Biochemist: Here are the two starting sequences.
Target, an acyl carrier protein from Nitrospirillum: MDDIPARIRRIVVRQLGVPEDALSNDMSFVDDLGADSLDAMEMVLAFEGEFGCPISDEAIRKMITVRDAASYIAANQ
Binder, a 121-residue nanobody: QVQLQESGGGLVQPGGSLRLSCAASGRISGAYLRSWFRQAPGKEREFVATATGRAGRLFYADSVQGRFTVSRDNAKNTVYLQMNSLKPEDTAVYYCAIFEKISRGTWEDYWGQGTQVTVSS

Backbone model:
């Protein structure tokens, strides 16, 4: 439970290749980190697999940042 | 390929101000981040602030929020860190860095050599 943000950051670093030192939890995956639609799809699948938590299309559209993803996962564990 | 040069460090009294500069040479073609970090004696390097390349969004560590401001001069390829209301706890070597997306899934980092900031009563 208390490691959810760290686990999400690890997935984002792995999927996008951004150095962890450079990653701020409030950066936009698309606008700040250059994620494309394939990156977004792969990250969501990785989040679902890591946390065992289905992520709806509505939630995906609101999941802009690491903080958004962490909040969603924490609320749906 | 990208080289960074910091300047503007020095000795200042508590409550004072300094402006650091980070000039970059070389070409940046992808998404990128221009960041400031600092390292105090005996401590690990910590994030201070970032300006994102295309969108220009600004991000600050909680410890400097409201006191430090990042700005850019694109003509000079230079990023500035305006540091106001300085405290002894801000004493550190300040580093600028660029993180550049090279290709899908791959980023490179470039670092300056650092500039000393000392806040002493």
């Amino acid at each position: 439970m208390d490691d959810i943000p760290a686990r999400i950051r690890r997935i984002v670093v792995r999927q996008l290749g951004v150095p962890e030192d450079a990653l701020s939890n409030d950066m936009s995956f698309v606008d700040d980190l250059g994620a494309d639609s394939l990156d977004a799809m792969e990250m969501v699948l990785a989040f679902e697999g890591e946390f065992g938590c289905p992520i709806s299309d509505e939630a995906i559209r609101k999941m802009i940042t690491v903080r958004d993803a962490a909040s969603y996962i924490a609320a749906n564990q | 390929q990208v080289q960074l040069q910091e300047s503007g460090g020095g000795l200042v009294q508590p409550g004072g101000s300094l402006r650091l500069s980070c000039a970059a040479s070389g070409r940046i073609s992808g998404a990128y981040l221009r960041s400031w970090f600092r390292q105090a004696p005996g401590k690990e390097r910590e994030f201070v602030a970032t300006a994102t390349g295309r969108a220009g969004r600004l991000f600050y560590a909680d410890s400097v929020q409201g006191r430090f401001t990042v700005s850019r001069d694109n003509a000079k390829n230079t990023v500035y860190l305006q540091m106001n209301s300085l405290k002894p706890e801000d004493t550190a070597v300040y580093y600028c860095a660029i993180f550049e997306k090279i290709s899908r899934g791959t980023w490179e980092d470039y670092w300056g050599q650092g500039t000393q900031v000392t806040v002493s009563s």
Number both sequentially along the chains as shown. What does the site look like?

Structural biologist: Acyl carrier proteins ferry growing acyl chains between enzymes. The target's contact surface here mixes greasy residues (Pro19, Ala22, Met27, Leu33, Leu38) with acidic ones (Asp21, Asp32, Asp36, Asp39). On the binder, Leu33 in CDR1, Phe59 in CDR2, and Phe99 and Trp107 in CDR3 cover the greasy part. Arg45 in the framework, Arg57 in CDR2 and Arg104 in CDR3 pair with the acids. Nothing here has been measured: the structures and the binding outcomes are all computed predictions.

Biochemist: Round 1 makes two edits in CDR3, Phe99 to Ser and Lys101 to Ala. Phe99 packs against the target's Pro19 and Ala22, while the Lys101 side chain hydrogen-bonds to the backbone of Gly34. Is the pair an upgrade?

Structural biologist: No, a predicted downgrade, so the starting design stays the reference. Ser99 keeps only Pro19, and Ala101 has no steady contact. The likely reason is lost greasy surface and a lost hydrogen bond, though the pair can't say which matters more.

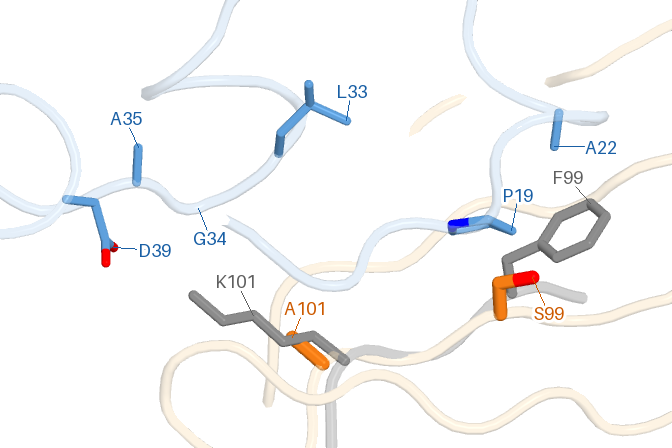
Round 1, Phe99 to Ser and Lys101 to Ala, near target residues Pro19, Ala22 and Gly34; old side chains are gray, new ones orange and the target's residues blue. The close-ups each come from a single predicted structure, whose polar contacts are dashed; the text counts only contacts that most of the models share.

Biochemist: Round 2 turns to CDR2, with Thr52 to Ala and Arg57 to Ser. Both old residues sit on the target's Asp32: Thr52 hydrogen-bonds to it, and Arg57 forms a salt bridge. If the pair were adopted, would it be worth keeping for binding?

Structural biologist: Yes, binding is predicted to improve, and both edits are carried into the reference. Ala52 still packs on Asp32, and Ser57 hydrogen-bonds to it. The contacts don't explain the gain, since a salt bridge has been given up.

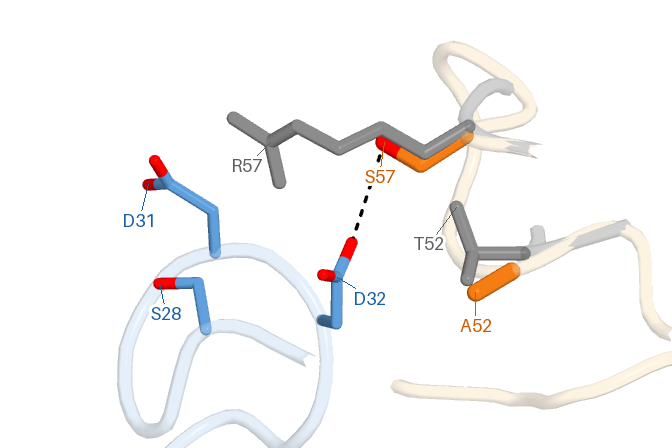
Round 2, Thr52 to Ala and Arg57 to Ser, near target residues Asp31 and Asp32.

Biochemist: Round 3 pairs Ala31 to Val in CDR1 with Asp109 to Glu in CDR3. Ala31 only grazes Asp32, Leu33 and Gly34, and Asp109 has no steady contact. Does binding survive intact?

Structural biologist: Yes, and it is expected to improve; both edits join the reference. Val31 now packs on Leu33 and Gly34, while Glu109 makes slight contact with Pro19. A larger greasy side chain at 31 probably helps, but Glu109 came along with it. A salt bridge from Lys101 to Asp39 is lost.

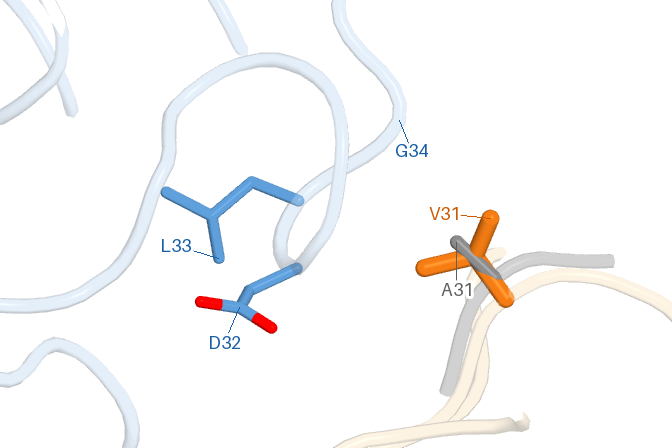
Ala31 to Val from round 3, near target residues Asp32, Leu33 and Gly34.

Biochemist: Round 4 changes Leu33 to Ile in CDR1 and Arg104 to Thr in CDR3. Leu33 packs on Ala22 and Met27. Arg104 packs on Leu38 and forms salt bridges with Asp36 and Asp39. Can I order this pair without worrying about losing binding?

Structural biologist: No, binding likely drops, and the reference stands. Ile33 keeps Met27 but loses Ala22, and Thr104 just brushes Asp39. Losing a positive charge beside two acids is a plausible cause, with the Ile edit possibly contributing.

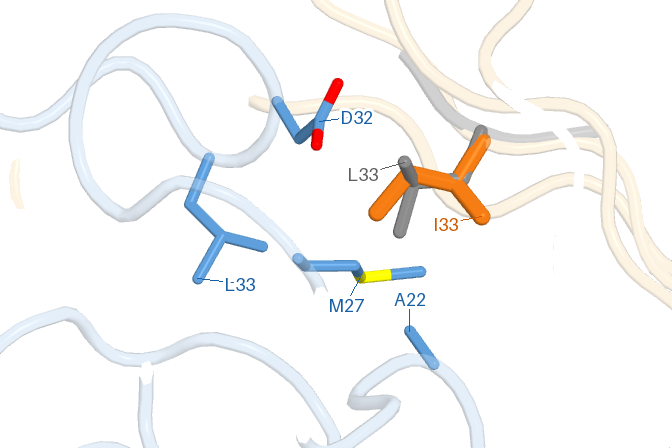
Leu33 to Ile from round 4, near target residues Ala22, Met27 and Leu33.

Biochemist: Round 5 stays in CDR3: Lys101 to Tyr and Trp107 to Val. Lys101 hydrogen-bonds to the backbone of Gly34. Trp107 packs on Gly17, Val18, Pro19 and Leu33, and its side chain hydrogen-bonds to the backbone of Leu16. An upgrade?

Structural biologist: No, a large predicted downgrade; the reference is unchanged. The model no longer settles on a trustworthy binding arrangement, so no new contacts can be read. Val is far smaller than Trp and can't hydrogen-bond through its side chain, which may be much of the problem, but Tyr101 could share the blame.

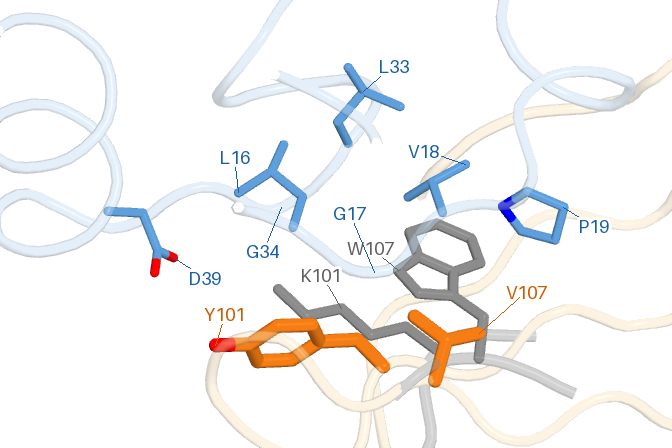
Round 5, Lys101 to Tyr and Trp107 to Val, near target residues Leu16, Val18, Pro19 and Gly34.

Biochemist: Round 6 returns to two earlier positions with Leu33 to Ser and Arg104 to Ile. The old contacts are the same: Ala22 and Met27 for Leu33; Leu38, Asp36 and Asp39 for Arg104. Would this pair be worth keeping?

Structural biologist: No, binding is predicted to decline sharply, and the reference stays put. Again there is no reliable arrangement to describe. The pair puts a polar side chain where a greasy one sat and a greasy one where a charge sat, a likely mismatch at both places.

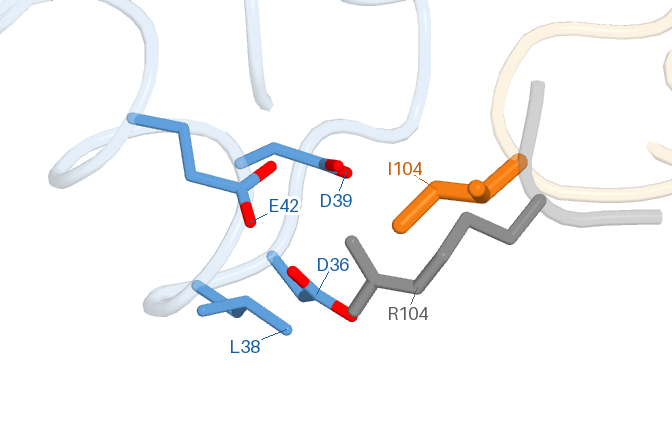
Arg104 to Ile from round 6, laid onto the earlier design's pose, near target residues Asp36, Leu38, Asp39 and Glu42.

Biochemist: Round 7 makes Ala55 to Thr in CDR2 and Gly105 to Arg in CDR3. Ala55 has no steady contact, and Gly105 only skims Leu16 and Gly17. Does binding survive?

Structural biologist: Yes, and it is predicted to improve, so both edits enter the reference. Thr55 packs on Asp31 and hydrogen-bonds to Asp32. Arg105 packs on Gln15 and Leu16, hydrogen-bonds to Gln15 and forms a salt bridge with Glu42. Added polar and charged contacts are the likely reason, but this round can't divide the credit. Ser57 loses its hydrogen bond to Asp32.

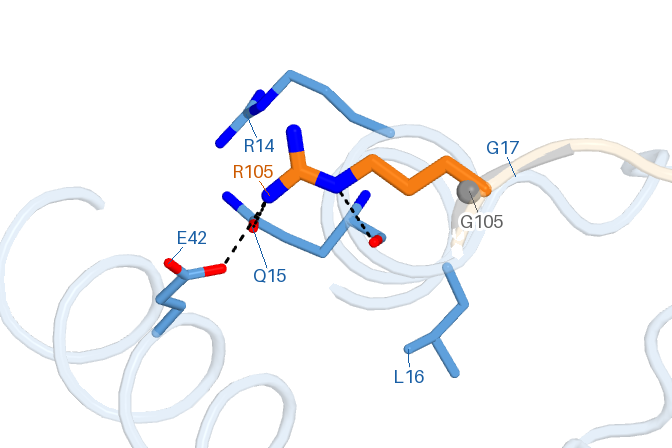
Gly105 to Arg from round 7, near target residues Gln15, Leu16 and Glu42.

Biochemist: Round 8 takes Arg105 back to Gly and changes its neighbor Thr106 to Arg. Arg105 has the Gln15, Leu16 and Glu42 contacts just described; Thr106 has none that are steady. Can I order it without worrying?

Structural biologist: Yes, binding should hold about steady by prediction, but with no gain the reference is kept. Gly105 returns to grazing Leu16 and Gly17, and Arg106 merely grazes Leu16. Arg106 doesn't rebuild the lost contacts, so they may be worth less than they look.

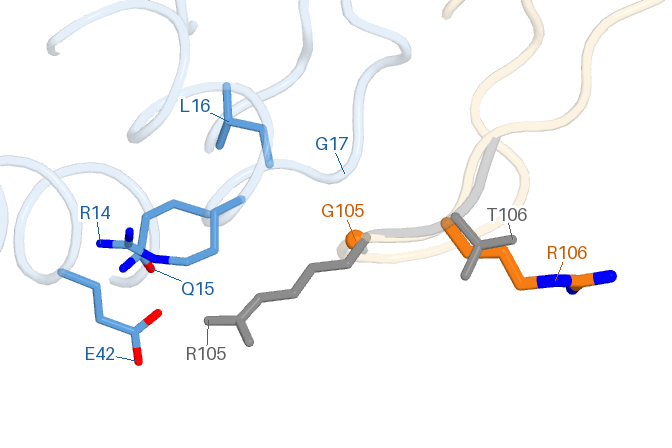
Round 8, Arg105 to Gly and Thr106 to Arg, near target residues Gln15, Leu16 and Glu42.

Biochemist: Round 9 again tries Arg105 to Gly, now with Glu108 to Ser, also in CDR3. Glu108 has no steady contact with the target. Is that an upgrade?

Structural biologist: No, more of a sidegrade in the predictions, and the reference remains. Gly105 loses the same contacts as before, and Ser108 touches nothing steadily. With two different partners, losing Arg105 costs little. Perhaps its exposed salt bridge adds little net binding.

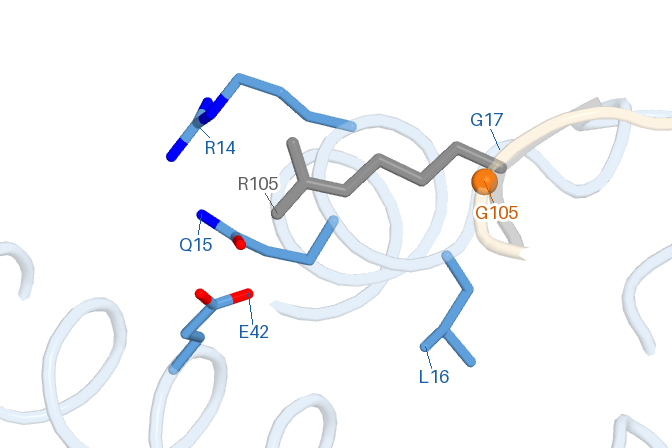
Arg105 to Gly from round 9, near target residues Gln15, Leu16 and Glu42.

Biochemist: Round 10 combines Val31 to Glu in CDR1 with Ala52 to Gly in CDR2. Val31 packs on Leu33 and Gly34, and Ala52 packs on Asp32. If adopted, would the pair be worth keeping?

Structural biologist: No, binding is predicted to decline, and the reference holds. Glu31 just touches Leu33 and Gly34, and Gly52 loses its steady contact. A negative charge is probably unwelcome on so acidic a surface. Arg45 also loses its salt bridge with Asp21.

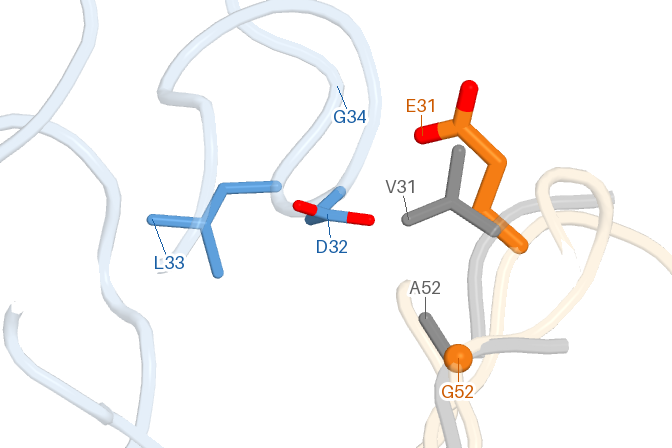
Round 10, Val31 to Glu and Ala52 to Gly, near target residues Asp32, Leu33 and Gly34.

Biochemist: Round 11 changes Arg34 to Val in CDR1 and Thr55 to Ser in CDR2. Arg34 has no steady contact, while Thr55 packs on Asp31 and hydrogen-bonds to Asp32. Does binding survive intact?

Structural biologist: Yes, about intact by prediction, though with no gain the reference stays. Ser55 keeps both of Thr55's contacts, and Val34 still makes none. The hydroxyl shared by Thr and Ser probably explains why position 55 tolerates the swap.

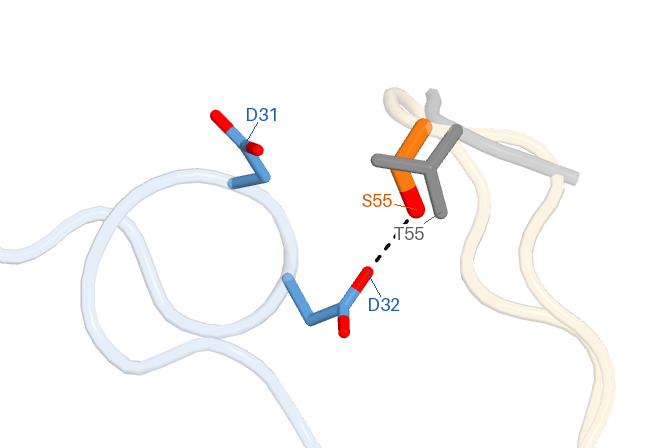
Thr55 to Ser from round 11, near target residues Asp31 and Asp32.

Biochemist: Round 12 tries Val31 to His in CDR1 and Ser57 to Tyr in CDR2. Val31 packs on Leu33 and Gly34; Ser57 lightly touches Asp32. Safe to order?

Structural biologist: No, binding likely drops by a wide margin, and the reference is kept. His31 packs on Gly34 but loses Leu33, and Tyr57 has only a light touch on Asp32. A more polar residue at 31 may suit Leu33 poorly, yet these modest contact changes don't explain so large a loss.

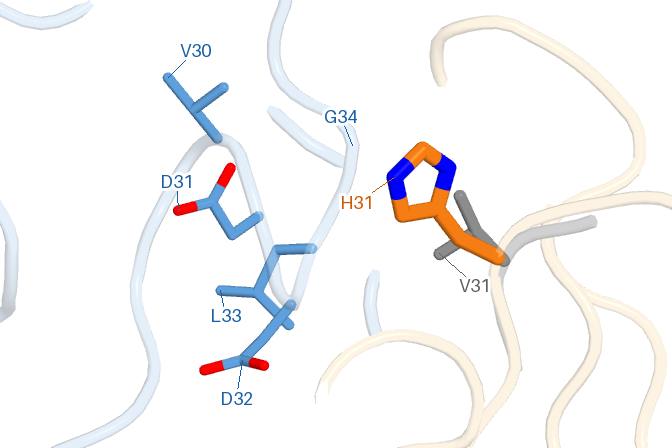
Val31 to His from round 12, near target residues Asp32, Leu33 and Gly34.

Biochemist: Round 13 edits Phe59 to Leu in CDR2 and Arg104 to Lys in CDR3. Phe59 packs on Ser24, Asp26, Met27 and Asp32. In this reference Arg104 packs on Leu38 and bridges to Asp39 and Glu42. An upgrade?

Structural biologist: No, a steep predicted downgrade, leaving the reference as it was. Leu59 barely reaches Ser24. Lys104 keeps salt bridges, to Asp36 and Asp39, but no longer packs on Leu38. Since the charge survives, the lost aromatic surface at 59 is a likely contributor, though not an isolated one.

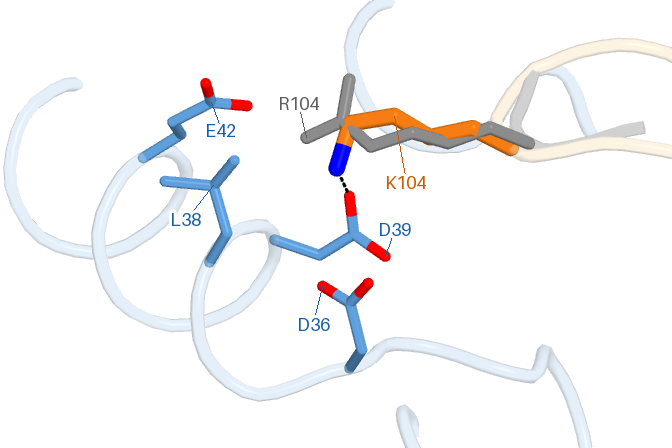
Arg104 to Lys from round 13, near target residues Asp36, Leu38, Asp39 and Glu42.

Biochemist: Round 14 replaces two CDR3 anchors: Arg104 to Trp and Trp107 to His. Arg104 has the Leu38, Asp39 and Glu42 contacts, and Trp107 still covers Gly17 through Pro19 plus Leu33. Worth keeping?

Structural biologist: No, binding is predicted to fall heavily, and the reference stands. The whole binder shifts on the target. Trp104 packs on Leu38 and Glu42 without a salt bridge; His107 keeps the hydrogen bond to Leu16's backbone but loses Val18, Pro19 and Leu33. Less greasy surface at 107 and no charge at 104 could both contribute.

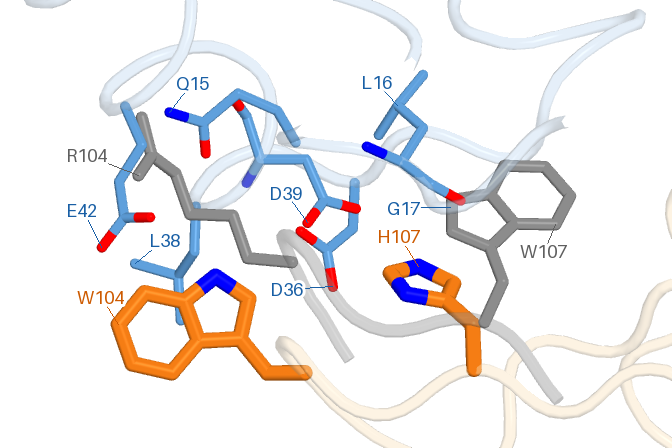
Round 14, Arg104 to Trp and Trp107 to His, with the old binder laid onto the new pose, near target residues Leu16, Gly17, Leu38 and Glu42.

Biochemist: Round 15 keeps things greasy, with Phe99 to Leu and Trp107 to Met. Phe99 packs on Pro19 and Ala22, and Trp107 has its usual contacts. Does binding survive?

Structural biologist: No, it is predicted to weaken, so the reference doesn't move. Leu99 loses Ala22. Met107 holds Gly17, Val18 and Leu33 but loses Pro19 and the hydrogen bond to Leu16's backbone. Greasiness alone seems not to replace the two aromatic side chains.

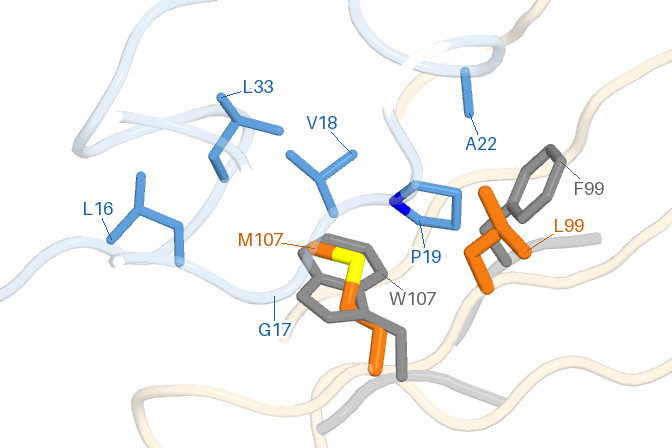
Round 15, Phe99 to Leu and Trp107 to Met, near target residues Leu16, Val18, Pro19 and Ala22.

Biochemist: Round 16 pairs Val31 to Asp with Trp107 to Leu. Val31 packs on Leu33 and Gly34; Trp107 is the anchor we've been discussing. Can I order that without losing binding?

Structural biologist: No, a large drop is expected, and the reference is retained. Asp31 has no steady contact. Leu107 still packs on Gly17, Val18 and Pro19, but loses Leu33 and the hydrogen bond to Leu16's backbone. Added negative charge and a smaller side chain at 107 are both plausible causes.

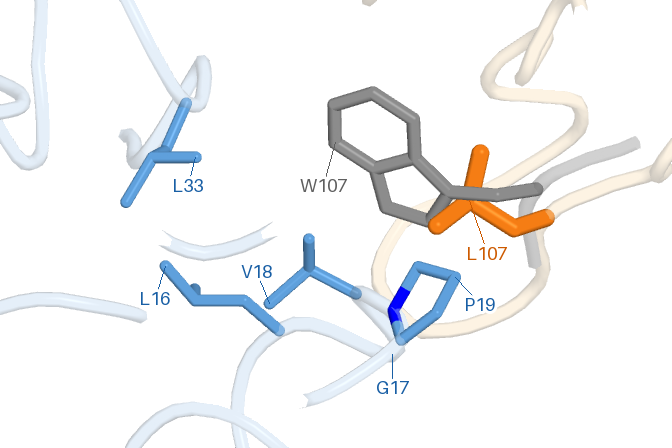
Trp107 to Leu from round 16, near target residues Leu16, Val18, Pro19 and Leu33.

Biochemist: Round 17 works in CDR2: Ser57 to Gln and Phe59 to Trp. Ser57 brushes Asp32, and Phe59 packs on Ser24, Asp26, Met27 and Asp32. Is a bigger aromatic an upgrade?

Structural biologist: No, the pair is a predicted downgrade, and the reference remains. Trp59 packs on the same four residues, and Gln57 still only brushes Asp32. Ala52 loses its packing on Asp32, perhaps because the bulkier side chains crowd this loop, but the contacts give no firm explanation.

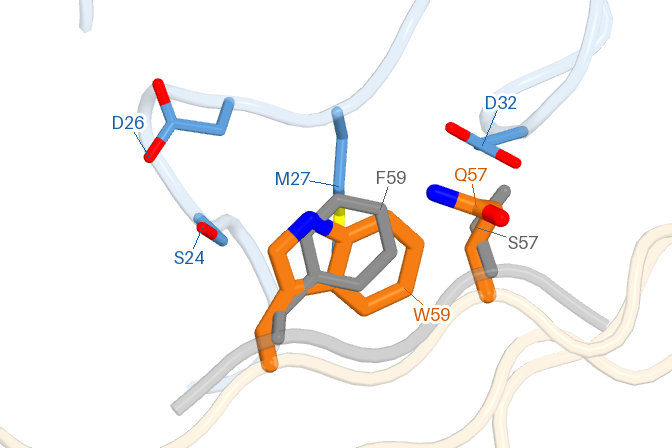
Round 17, Ser57 to Gln and Phe59 to Trp, near target residues Ser24, Asp26, Met27 and Asp32.

Biochemist: Round 18 visits the same positions with Ser57 to Asp and Phe59 to Ile. The old contacts are unchanged. Would this be worth keeping?

Structural biologist: No, binding is predicted to decline, and the reference is untouched. Asp57 packs on Asp32, placing two negative charges close together, and Ile59 keeps only Asp26 and Met27. Charge repulsion and lost aromatic surface both fit the result.

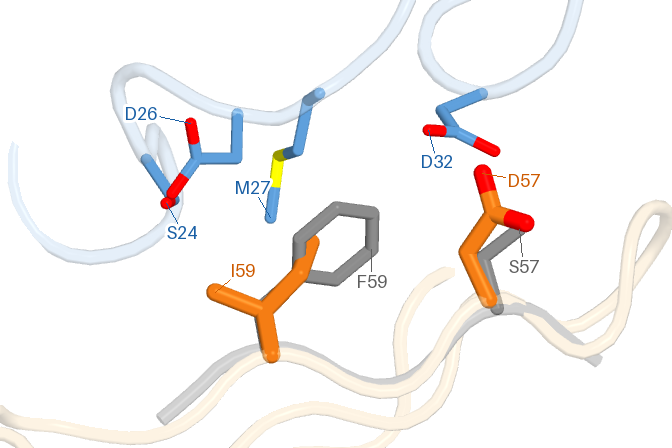
Round 18, Ser57 to Asp and Phe59 to Ile, near target residues Ser24, Asp26, Met27 and Asp32.

Biochemist: Round 19 has Gly53 to His and Ser57 to Arg, both in CDR2. Gly53 has no steady contact, and Ser57 brushes Asp32. Does binding survive intact?

Structural biologist: Yes, roughly intact by prediction, but without a gain the reference stays. Arg57 forms a salt bridge with Asp32 and hydrogen-bonds to the backbone of Asp26, while His53 touches nothing steadily. The new contacts bring no predicted benefit, possibly because an exposed salt bridge adds little net binding.

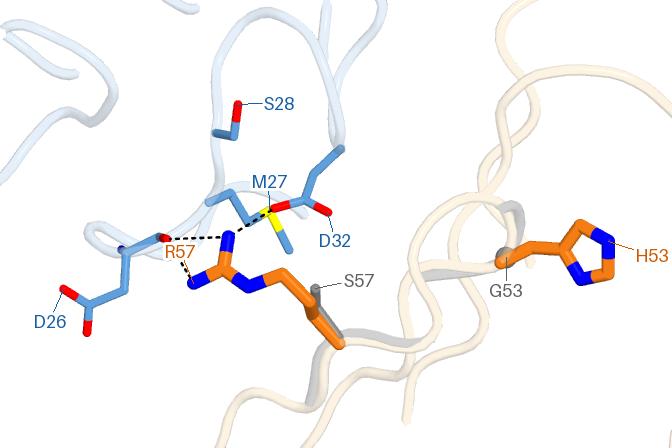
Round 19, Gly53 to His and Ser57 to Arg, near target residues Asp26, Met27 and Asp32.

Biochemist: So which design finishes best?

Structural biologist: The reference set in round 7. It carries Ala31 to Val, Thr52 to Ala, Ala55 to Thr, Arg57 to Ser, Gly105 to Arg and Asp109 to Glu, and it is predicted to bind far better than the start.
Final binder: QVQLQESGGGLVQPGGSLRLSCAASGRISGVYLRSWFRQAPGKEREFVATAAGRTGSLFYADSVQGRFTVSRDNAKNTVYLQMNSLKPEDTAVYYCAIFEKISRRTWEEYWGQGTQVTVSS

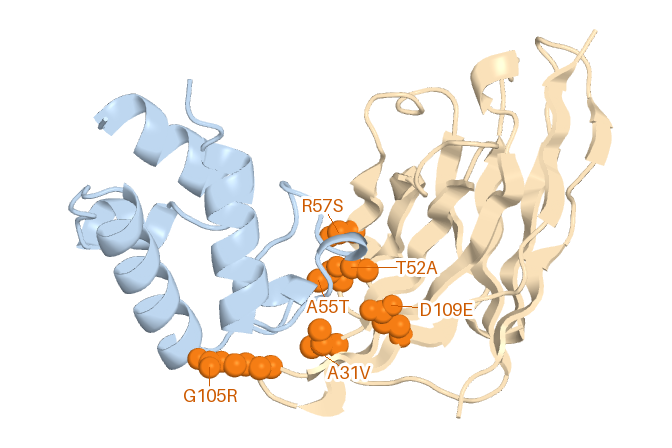
The whole final complex, with the target pale blue, the binder pale orange and the side chains that differ from the start as orange spheres.

Biochemist: What does this target want from a binder?

Structural biologist: The predictions favor broad greasy contact, backed by well-placed positive charge. Trp107 looks like the central anchor: Val, His, Met and Leu all appear in losing rounds. Phe99 and Phe59 also favor an aromatic; at 59 even Trp sits in a losing pair, so Phe is the safer choice. Leu33 suits its pocket of Ala22 and Met27 better than Ser, and probably better than Ile.

Biochemist: And the polar positions?

Structural biologist: Keep Arg at 104, beside Leu38, Asp39 and Glu42. Thr, Ile, Trp and Lys all lose there, though always with a partner edit. Keep Lys at 101, where Ala and Tyr both come in losing pairs. At 31 a small greasy Val is favored, while Glu, Asp and His appear only in losing rounds. At 55 a small hydroxyl side chain, Thr or Ser, serves.

Biochemist: Where is there freedom, and what should be avoided?

Structural biologist: Position 105 takes Arg or Gly with little predicted difference. Position 57 accepts Ser or Arg, but Asp, Gln and Tyr come in losing pairs. Avoid adding negative charge near the target's acids, and avoid trimming the aromatics. Don't count contacts as binding, either: new salt bridges don't always bring a predicted gain. Nearly every lesson comes from paired edits, so single changes would be the way to separate them.